# Nanobody swaps against an MpsC family protein

The target was a Na-translocating system protein of the MpsC family, from Janibacter melonis.

Target sequence: MSATTGDRPVPAPAHRASPRPLGEWKQEILRVYNQVNKEVAGLGVTRQRVHVEDDHLLVVATHHRLPALATITAADPSLGRRADVAVIDAGKALLRARLVDELGIGVLSVLKDYDPVAEVAATVVLLGAPLPVTGRGASRGPDDTVVGTPPMC

Starting nanobody, numbered sequentially rather than by an antibody scheme: QVQLVESGGGLVQPGGSLRLSCAASGFTEDIYLMAWFRQAPGKEREGVSWLYVDDGSPTYVDSVKDRFTISRHNANNTVYLQMNMLKPEDTAIYYCAADDFNTNFYDPGSYRYWGQGTQVTVSS

This is the structural model for those sequences.
Amino acid sequence: MSATTGDRPVPAPAHRASPRPLGEWKQEILRVYNQVNKEVAGLGVTRQRVHVEDDHLLVVATHHRLPALATITAADPSLGRRADVAVIDAGKALLRARLVDELGIGVLSVLKDYDPVAEVAATVVLLGAPLPVTGRGASRGPDDTVVGTPPMC
Amino acid sequence: QVQLVESGGGLVQPGGSLRLSCAASGFTEDIYLMAWFRQAPGKEREGVSWLYVDDGSPTYVDSVKDRFTISRHNANNTVYLQMNMLKPEDTAIYYCAADDFNTNFYDPGSYRYWGQGTQVTVSS
């Protein structure tokens, strides 16, 4: 991947983690995401899901807005907006750190936005390489081994 | 709005096999995660296996990894649990559960939709 504005390609950080089943990856990523949200926002997520692709993770989650931000916004909408962004940025930084430190995931970038009216967040974690997955390509391989593949997918 | 119906339970000898089914109906397009839980007499309901609907990836608790297989039949929204090499300690009521999000997949309280349960008894 390369940027269009003169930026050089970002080096792909290596994953330090051992291979795991994809379902185990999803469960651990969501555990970390929820813990980060508790630490930053004081409350865990109300709902979350993760989609794992070769070059990114997508987490869609709902969580309540910090009550203080609603108060600030009522008094000063411009300051409320800036405070929302600061919370997003803190969450992105902590999420990156926890994915690297706890799960051994090589992270290129974290992109996030939060809609305080709908109370929905979308987070994209960009990867330089696919997560190491045991049984990757669990569809039929050359040796005809199939593990955990749904029969009708 | 989603209904889950389990079947396939029964009495089997140790070392035997059973295949549980969970038929889902209603607005099943919202389902992200389907799971099997079980409850042995005198114990709390515990997770056994999970299937992520979006990519078909499965997960298992360690005690069943080499013996149980979760799978899905796309045409009729049925999830299966193939249980092989059954042991007396697998005796329990098995429940199918589903949710459109995964807040805490281990916690039965996180699931919105539940089946009625099907009894599995492993006895000589």
């Amino acid at each position: 991947m390369s940027a269009t504005t003169g930026d050089r390609p970002v080096p792909a950080p290596a994953h330090r983690a051992s291979p795991r089943p994809l379902g185990e990856w999803k469960q651990e990523i969501l555990r970390v995401y929820n813990q980060v949200n508790k630490e930053v926002a004081g409350l865990g997520v109300t709902r979350q899901r993760v989609h794992v692709e070769d070059d990114h993770l997508l987490v869609v989650a709902t969580h309540h807005r910090l009550p203080a931000l609603a108060t600030i916004t009522a008094a000063d909408p411009s300051l409320g907006r800036r405070a929302d962004v600061a919370v997003i940025d803190a969450g992105k930084a902590l999420l990156r750190a926890r994915l690297v430190d706890e799960l051994g995931i090589g992270v290129l970038s974290v992109l996030k936005d939060y809609d305080p009216v709908a109370e929905v967040a979308a987070t994209v974690v960009l990867l330089g390489a696919p997560l190491p997955v045991t049984g990757r390509g669990a569809s039929r391989g050359p040796d005809d081994t199939v593990v955990g593949t749904p029969p009708m997918c | 709005q989603v209904q889950l119906v389990e079947s396939g339970g029964g009495l089997v000898q140790p070392g035997g096999s059973l295949r549980l089914s969970c038929a889902a109906s209603g607005f099943t397009e919202d389902i992200y995660l389907m799971a099997w839980f079980r409850q042995a007499p005198g114990k709390e309901r515990e997770g056994v296996s999970w299937l992520y609907v979006d990519d078909g990836s499965p997960t298992y608790v360690d005690s069943v990894k080499d013996r149980f297989t979760i799978s899905r039949h796309n045409a009729n929204n049925t999830v299966y649990l193939q249980m092989n090499m059954l042991k007396p300690e697998d005796t329990a009521i098995y429940y199918c559960a589903a949710d459109d999000f995964n807040t805490n997949f281990y916690d039965p309280g996180s699931y919105r939709y539940w089946g009625q349960g099907t009894q599995v008894t492993v006895s000589s």

All structures and changes in binding were computed, not measured.

## R112S

R112S was expected to leave binding about as it was. In CDR3, Arg112 had sat near the target's Arg47, positive against positive, whereas serine made no lasting contact. The pose shifted and added some packing elsewhere, yet removing the like charge brought no clear benefit. The starting design remained the baseline.

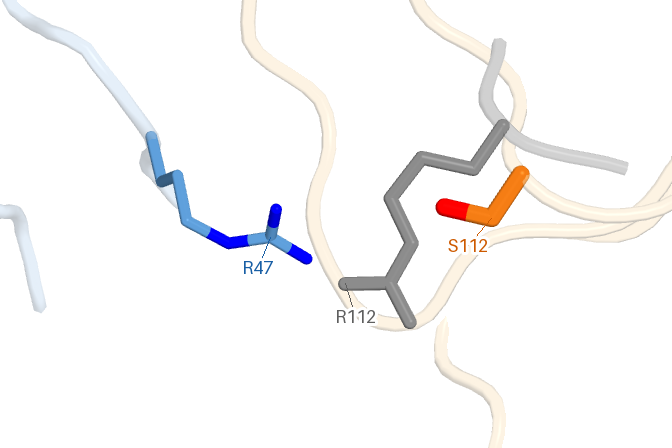
R112S beside target Arg47, with the old side chain gray, the new one orange and target residues blue. Dashes in these pictures mark polar contacts in a single prediction; a bond that most other predictions lack is treated as absent in the text.

## Y32E and F105I

Predicted engagement of the target by the Y32E/F105I mutant waned sharply. Tyr32 in CDR1 had rested against target Arg49 and hydrogen-bonded to the backbone of Val50, while Phe105 in CDR3 lay against target Gln27. The mutant could not be placed reliably, so its contacts were unknown. Both swaps removed an aromatic ring, and neither was kept.

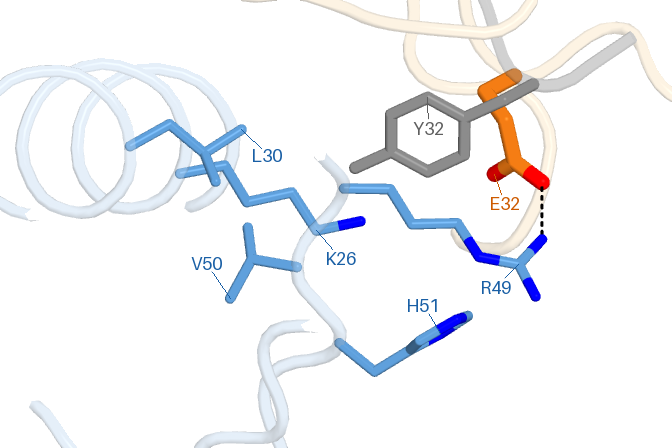
Y32E with target Lys26, Leu30, Arg49, Val50 and His51.

## D54Q, G56K and T103Q

Engineered into the baseline, D54Q, G56K and T103Q greatly loosened predicted binding, and the placement became uncertain. Asp54 in CDR2 had formed a salt bridge with target Lys26 and a hydrogen bond to His51, while neighboring Gly56 had no steady partner. Thr103 in CDR3 had hydrogen-bonded to target Thr46 and Gln48. Making CDR2 more positive near a lysine may have hurt, but the swaps could not be judged separately.

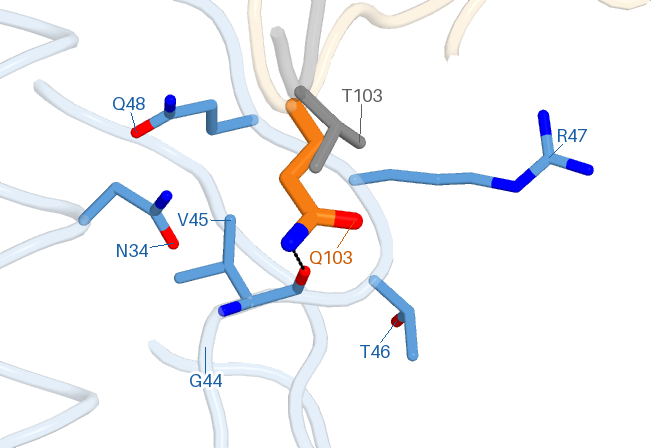
T103Q with target Asn34 and the stretch from Gly44 to Gln48.

## P58N

All told, the P58N mutant was modelled to bind about as well as the baseline. Pro58 in CDR2 had only grazed target Gly23, and asparagine brushed Pro21, Gly23 and Gly148. The pose moved, bringing the binder's Asn74 against target Asp143. Position 58 seemed too peripheral for this swap to matter, and proline stayed.

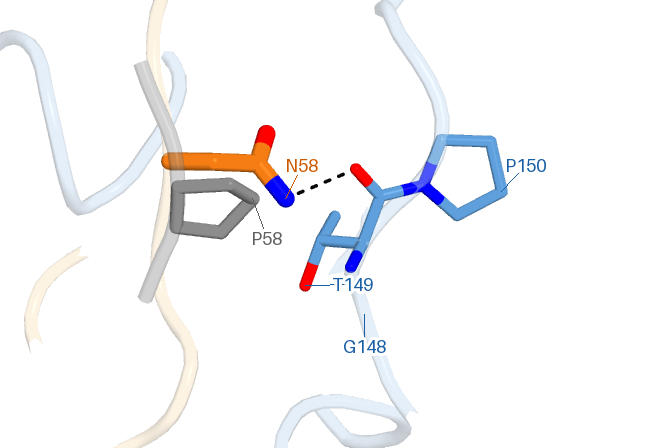
P58N near target Gly148, Thr149 and Pro150.

## Y32W and D55V

Y32W with D55V was expected to weaken binding severely. No dependable complex emerged, and the pair was dropped. Tryptophan kept a ring at binder position 32 but lacked the tyrosine hydroxyl, the likely donor to the target's Val50 backbone. Valine could not replace the salt bridge from Asp55 in CDR2 to target Lys26. Either loss might have contributed.

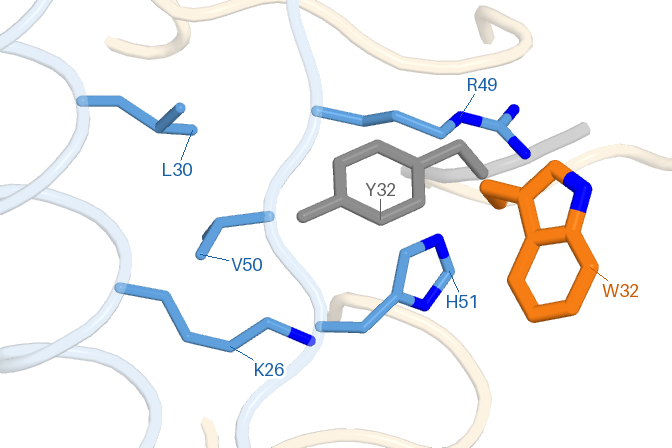
Y32W laid onto the earlier design's pose, with target Lys26, Leu30, Arg49, Val50 and His51.

## G56R, S57G and F101A

Modelled engagement by the G56R/S57G/F101A mutant fell steeply, leaving its position on the target unresolved. Phe101 in CDR3 had covered the target strand from Arg47 to Arg49, a span beyond alanine's reach. In CDR2, Ser57 lost the side chain that had met target Leu22, and position 56 gained a bulky positive one. The cause could not be narrowed to one swap.

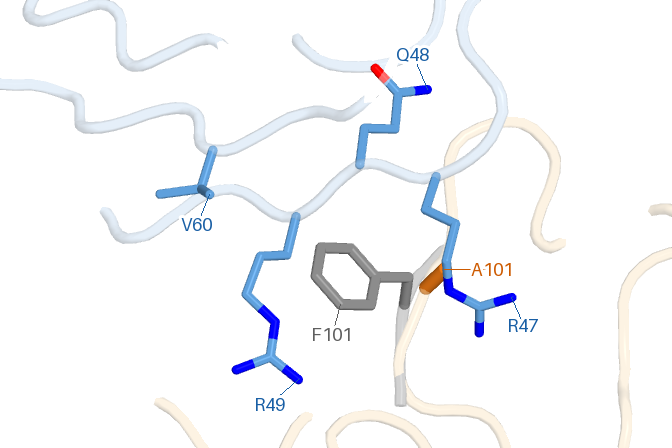
F101A laid onto the earlier design's pose, with target Arg47, Gln48, Arg49 and Val60.

## Y32M

Introduced alone into the baseline, Y32M loosened predicted binding drastically and left no trustworthy pose. Methionine is hydrophobic and flexible, with neither a flat ring to lay against target Arg49 nor a hydroxyl to offer the Val50 backbone. This single swap showed how much the predicted complex depended on Tyr32, which was retained.

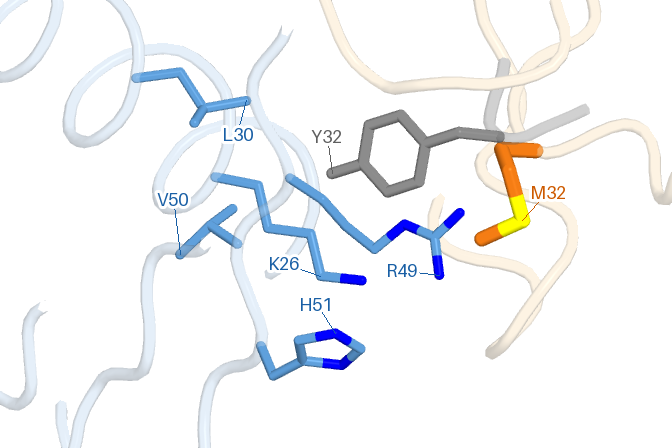
Y32M with target Lys26, Leu30, Arg49, Val50 and His51.

## P58T

Overall, the P58T mutant was computed to bind much like the baseline. Threonine skimmed target Gly23, as proline had, and also Val147. In the shifted pose, the binder's Thr59 settled against Gly23. Like asparagine, threonine appeared to be tolerated at this lightly engaged position, and the baseline did not change.

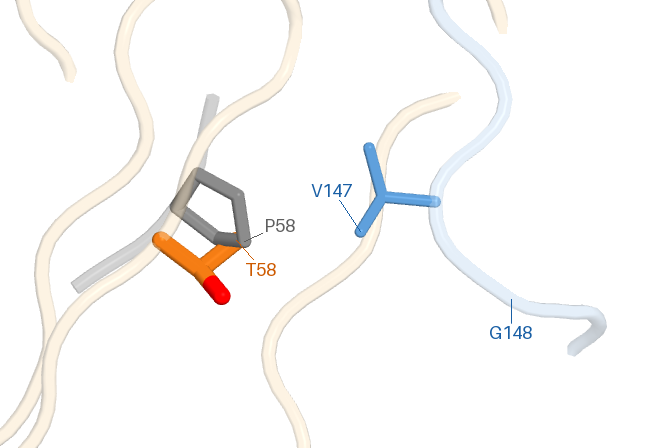
P58T near target Val147 and Gly148.

## F101W

F101W was expected to improve binding. Tryptophan kept phenylalanine's contacts with target Arg47, Gln48 and Arg49 and also reached Val60, so the larger ring probably buried more nonpolar surface.

The pose adjusted. The binder's Tyr32 met target His51, Thr59 met Gly23, and Tyr52 traded packing against Gln27 for a hydrogen bond to it. Binder Asp100 lost its salt bridge to Arg47, and Thr103 its bond to the Thr46 backbone. This mutant became the baseline.

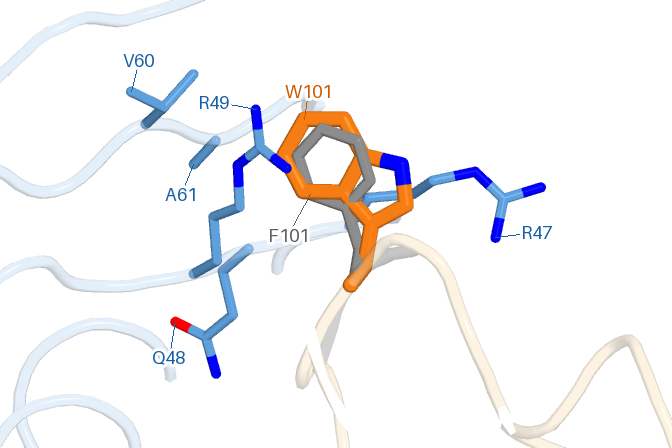
F101W with target Arg47, Gln48, Arg49, Val60 and Ala61.

## D100G, N102I and F105L

Predicted engagement by the D100G/N102I/F105L mutant intensified, and all three CDR3 swaps were carried forward. Gly100 and Ile102 preserved backbone hydrogen bonds to target Arg49 and Gln48, respectively, although Asn102's contact with Leu30 disappeared. Leu105 replaced phenylalanine against target Gln27.

As the pose moved, binder Thr103 regained its bond to Thr46 but lost its hold on Arg47 and Gln48, and Tyr52 lost its bond to Gln27. Asp100 may have been dispensable because its salt bridge was already gone, but the contacts did not explain the gain.

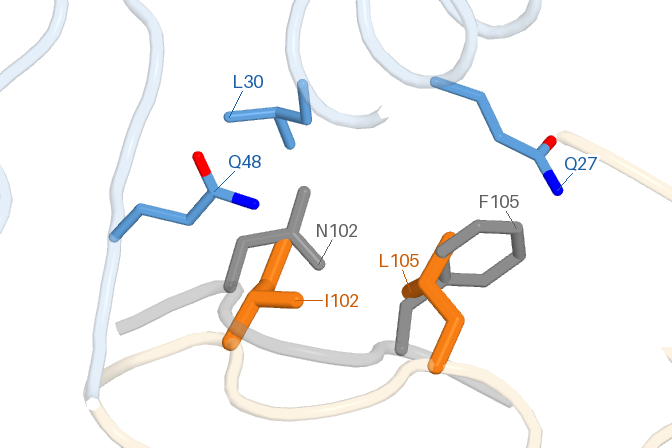
N102I and F105L with target Gln27, Leu30 and Gln48.

## F27Y, I31V and D54T

Built into the new baseline, F27Y, I31V and D54T markedly loosened predicted binding and were discarded. The CDR1 positions 27 and 31 had no stable target contact before or after. Thr54, short and uncharged, only grazed target Lys26, giving up aspartate's salt bridge and its contacts with His51. Binder Asp55 also slipped off Leu22. The contacts pointed toward D54T, though indirect effects from CDR1 remained possible.

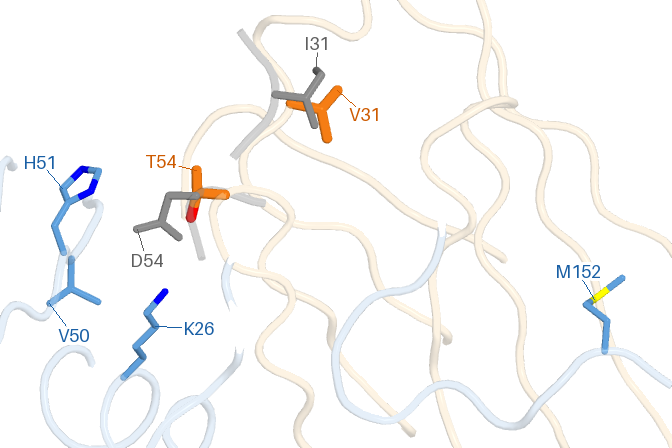
D54T and I31V with target Lys26, Val50, His51 and Met152.

## Y32W and D54T

Taken together, Y32W and D54T gave a mutant predicted to bind far more weakly, with no credible placement. The swaps removed both the tyrosine that bonded to target Val50 and the aspartate that held Lys26 and His51. Each had appeared in an earlier mutant that fared poorly, but neither was isolated, and the baseline stood.

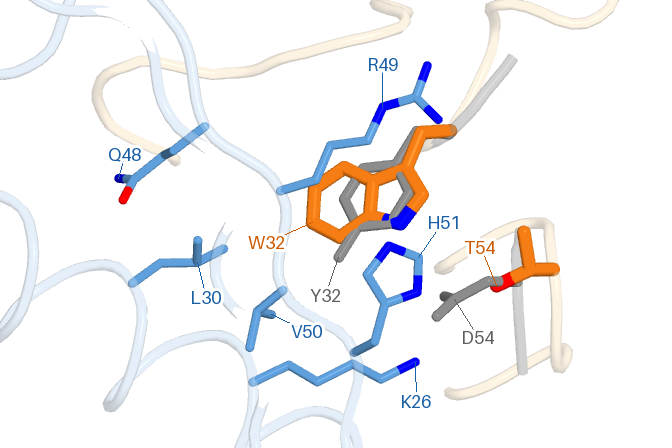
Y32W and D54T with target Lys26, Leu30 and Gln48 through His51.

## Y32H, Y52Q and L105T

The combination of Y32H, Y52Q and L105T was expected to weaken binding greatly, and its pose was unreliable. Histidine offered a shorter reach than Tyr32 toward target Val50. Tyr52 in CDR2 had lain against the target helix at Gly23 and Lys26, and Leu105 against Gln27. Smaller, polar replacements might have covered that helix poorly, although losing Tyr32 could have been enough.

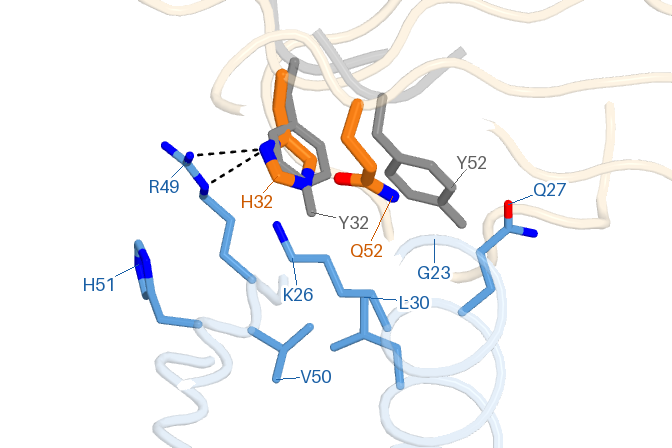
Y32H and Y52Q with target Gly23, Lys26, Gln27, Leu30 and Arg49 through His51.

## W101D

Computed engagement by the W101D mutant waned. In a shifted pose, aspartate stayed against target Arg47 and formed a salt bridge with it, but surrendered tryptophan's contacts with Gln48, Arg49 and Val60. Even between two arginines, broad coverage seemed to be worth more than a complementary charge. Trp101 was kept.

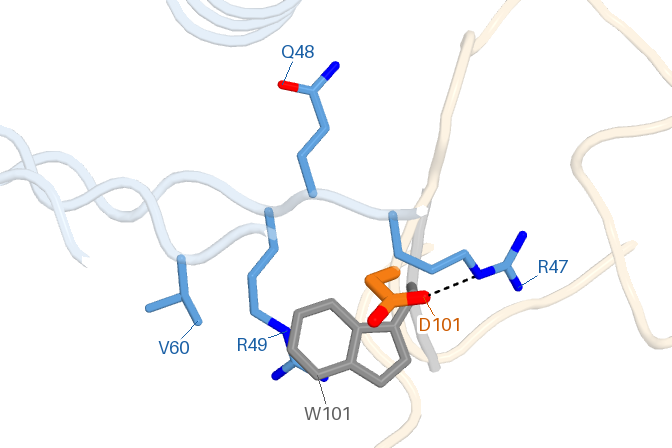
W101D with target Arg47, Gln48, Arg49 and Val60.

## Y52F and P58T

Added to the baseline, Y52F and P58T tightened predicted binding, and both were adopted. Phe52 stayed against target Gly23 and Lys26 and gained Leu30, a nonpolar partner suited to a ring without a hydroxyl. Thr58 lightly touched Gly23 and Glu24.

With the change in pose, binder Thr59 reached Glu24, Ile102 met Leu30 and Thr103 recovered its backbone bond to Gln48, while Asp55 left Leu22. P58T alone had been neutral on the starting design, which suggested a role for Y52F without isolating it.

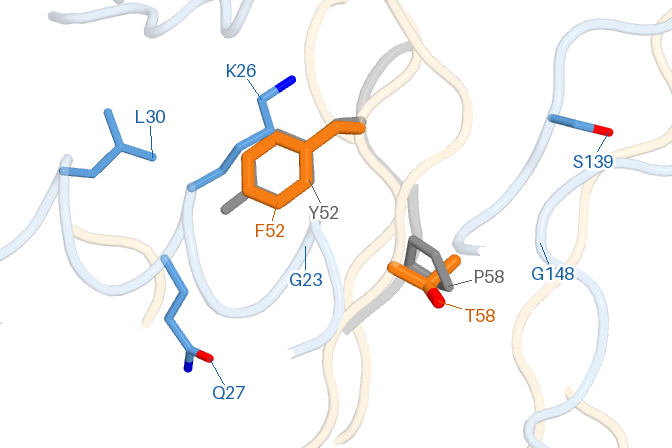
Y52F and P58T with target Gly23, Lys26, Gln27, Leu30, Ser139 and Gly148.

## G56D and T103V

On balance, the G56D/T103V mutant was predicted to bind about as strongly as the baseline, which stayed in place. Gly56 had brushed target Ala138 and Val147, while aspartate brushed Arg140. Valine, shaped like threonine but lacking its hydroxyl, kept the backbone bond to target Gln48. It exchanged the Val45 contact and the Thr46 hydrogen bond for packing against Thr46, which may have offset the loss.

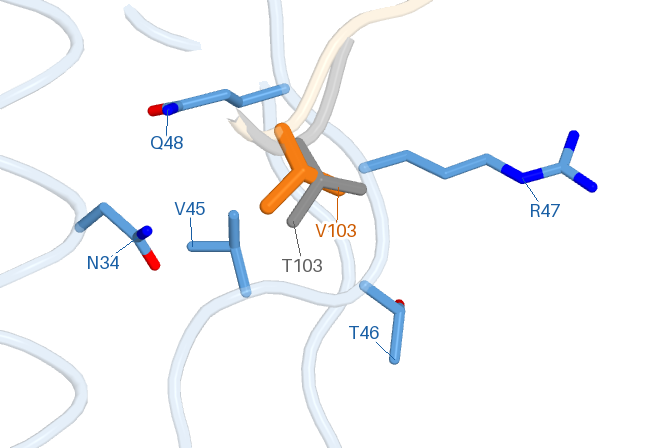
T103V with target Asn34 and Val45 through Gln48.

## The final design

The best design overall carried Y52F, P58T, D100G, F101W, N102I and F105L. It was predicted to bind far better than the start, with a confidently modelled interface.

Final sequence: QVQLVESGGGLVQPGGSLRLSCAASGFTEDIYLMAWFRQAPGKEREGVSWLFVDDGSTTYVDSVKDRFTISRHNANNTVYLQMNMLKPEDTAIYYCAADGWITNLYDPGSYRYWGQGTQVTVSS

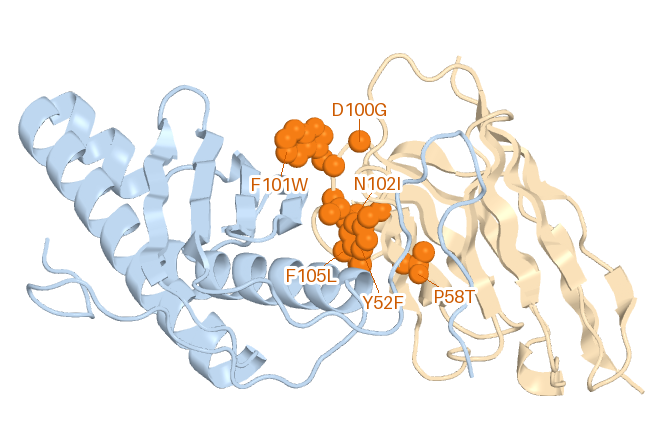
The final complex, with the target pale blue, the binder pale orange and side chains that differ from the start as orange spheres.

## What the predictions favored

Along the target strand from Thr46 to His51, the predictions favored a large aromatic at binder position 101, with tryptophan reaching Val60. They also favored Tyr32 against Arg49 and the Val50 backbone, since every mutant that replaced it fared much worse. Positions 100, 102 and 103 supplied hydrogen bonds through their backbones and accepted glycine, isoleucine and either threonine or valine, respectively.

On the target helix, the favored arrangement paired Lys26 with the binder's acidic Asp54 and Asp55, the former also bonding to His51. Nonpolar Phe52 and Ile102 met Leu30, and Leu105 met Gln27, though these arrived in combined swaps. Binder positions 58 and 112 tolerated the small polar residues tried.

The changes to avoid were replacing Tyr32, giving up the ring at 101 even for a salt bridge and, on evidence from combined swaps only, neutralizing Asp54 or Asp55 or adding a positive charge at 56.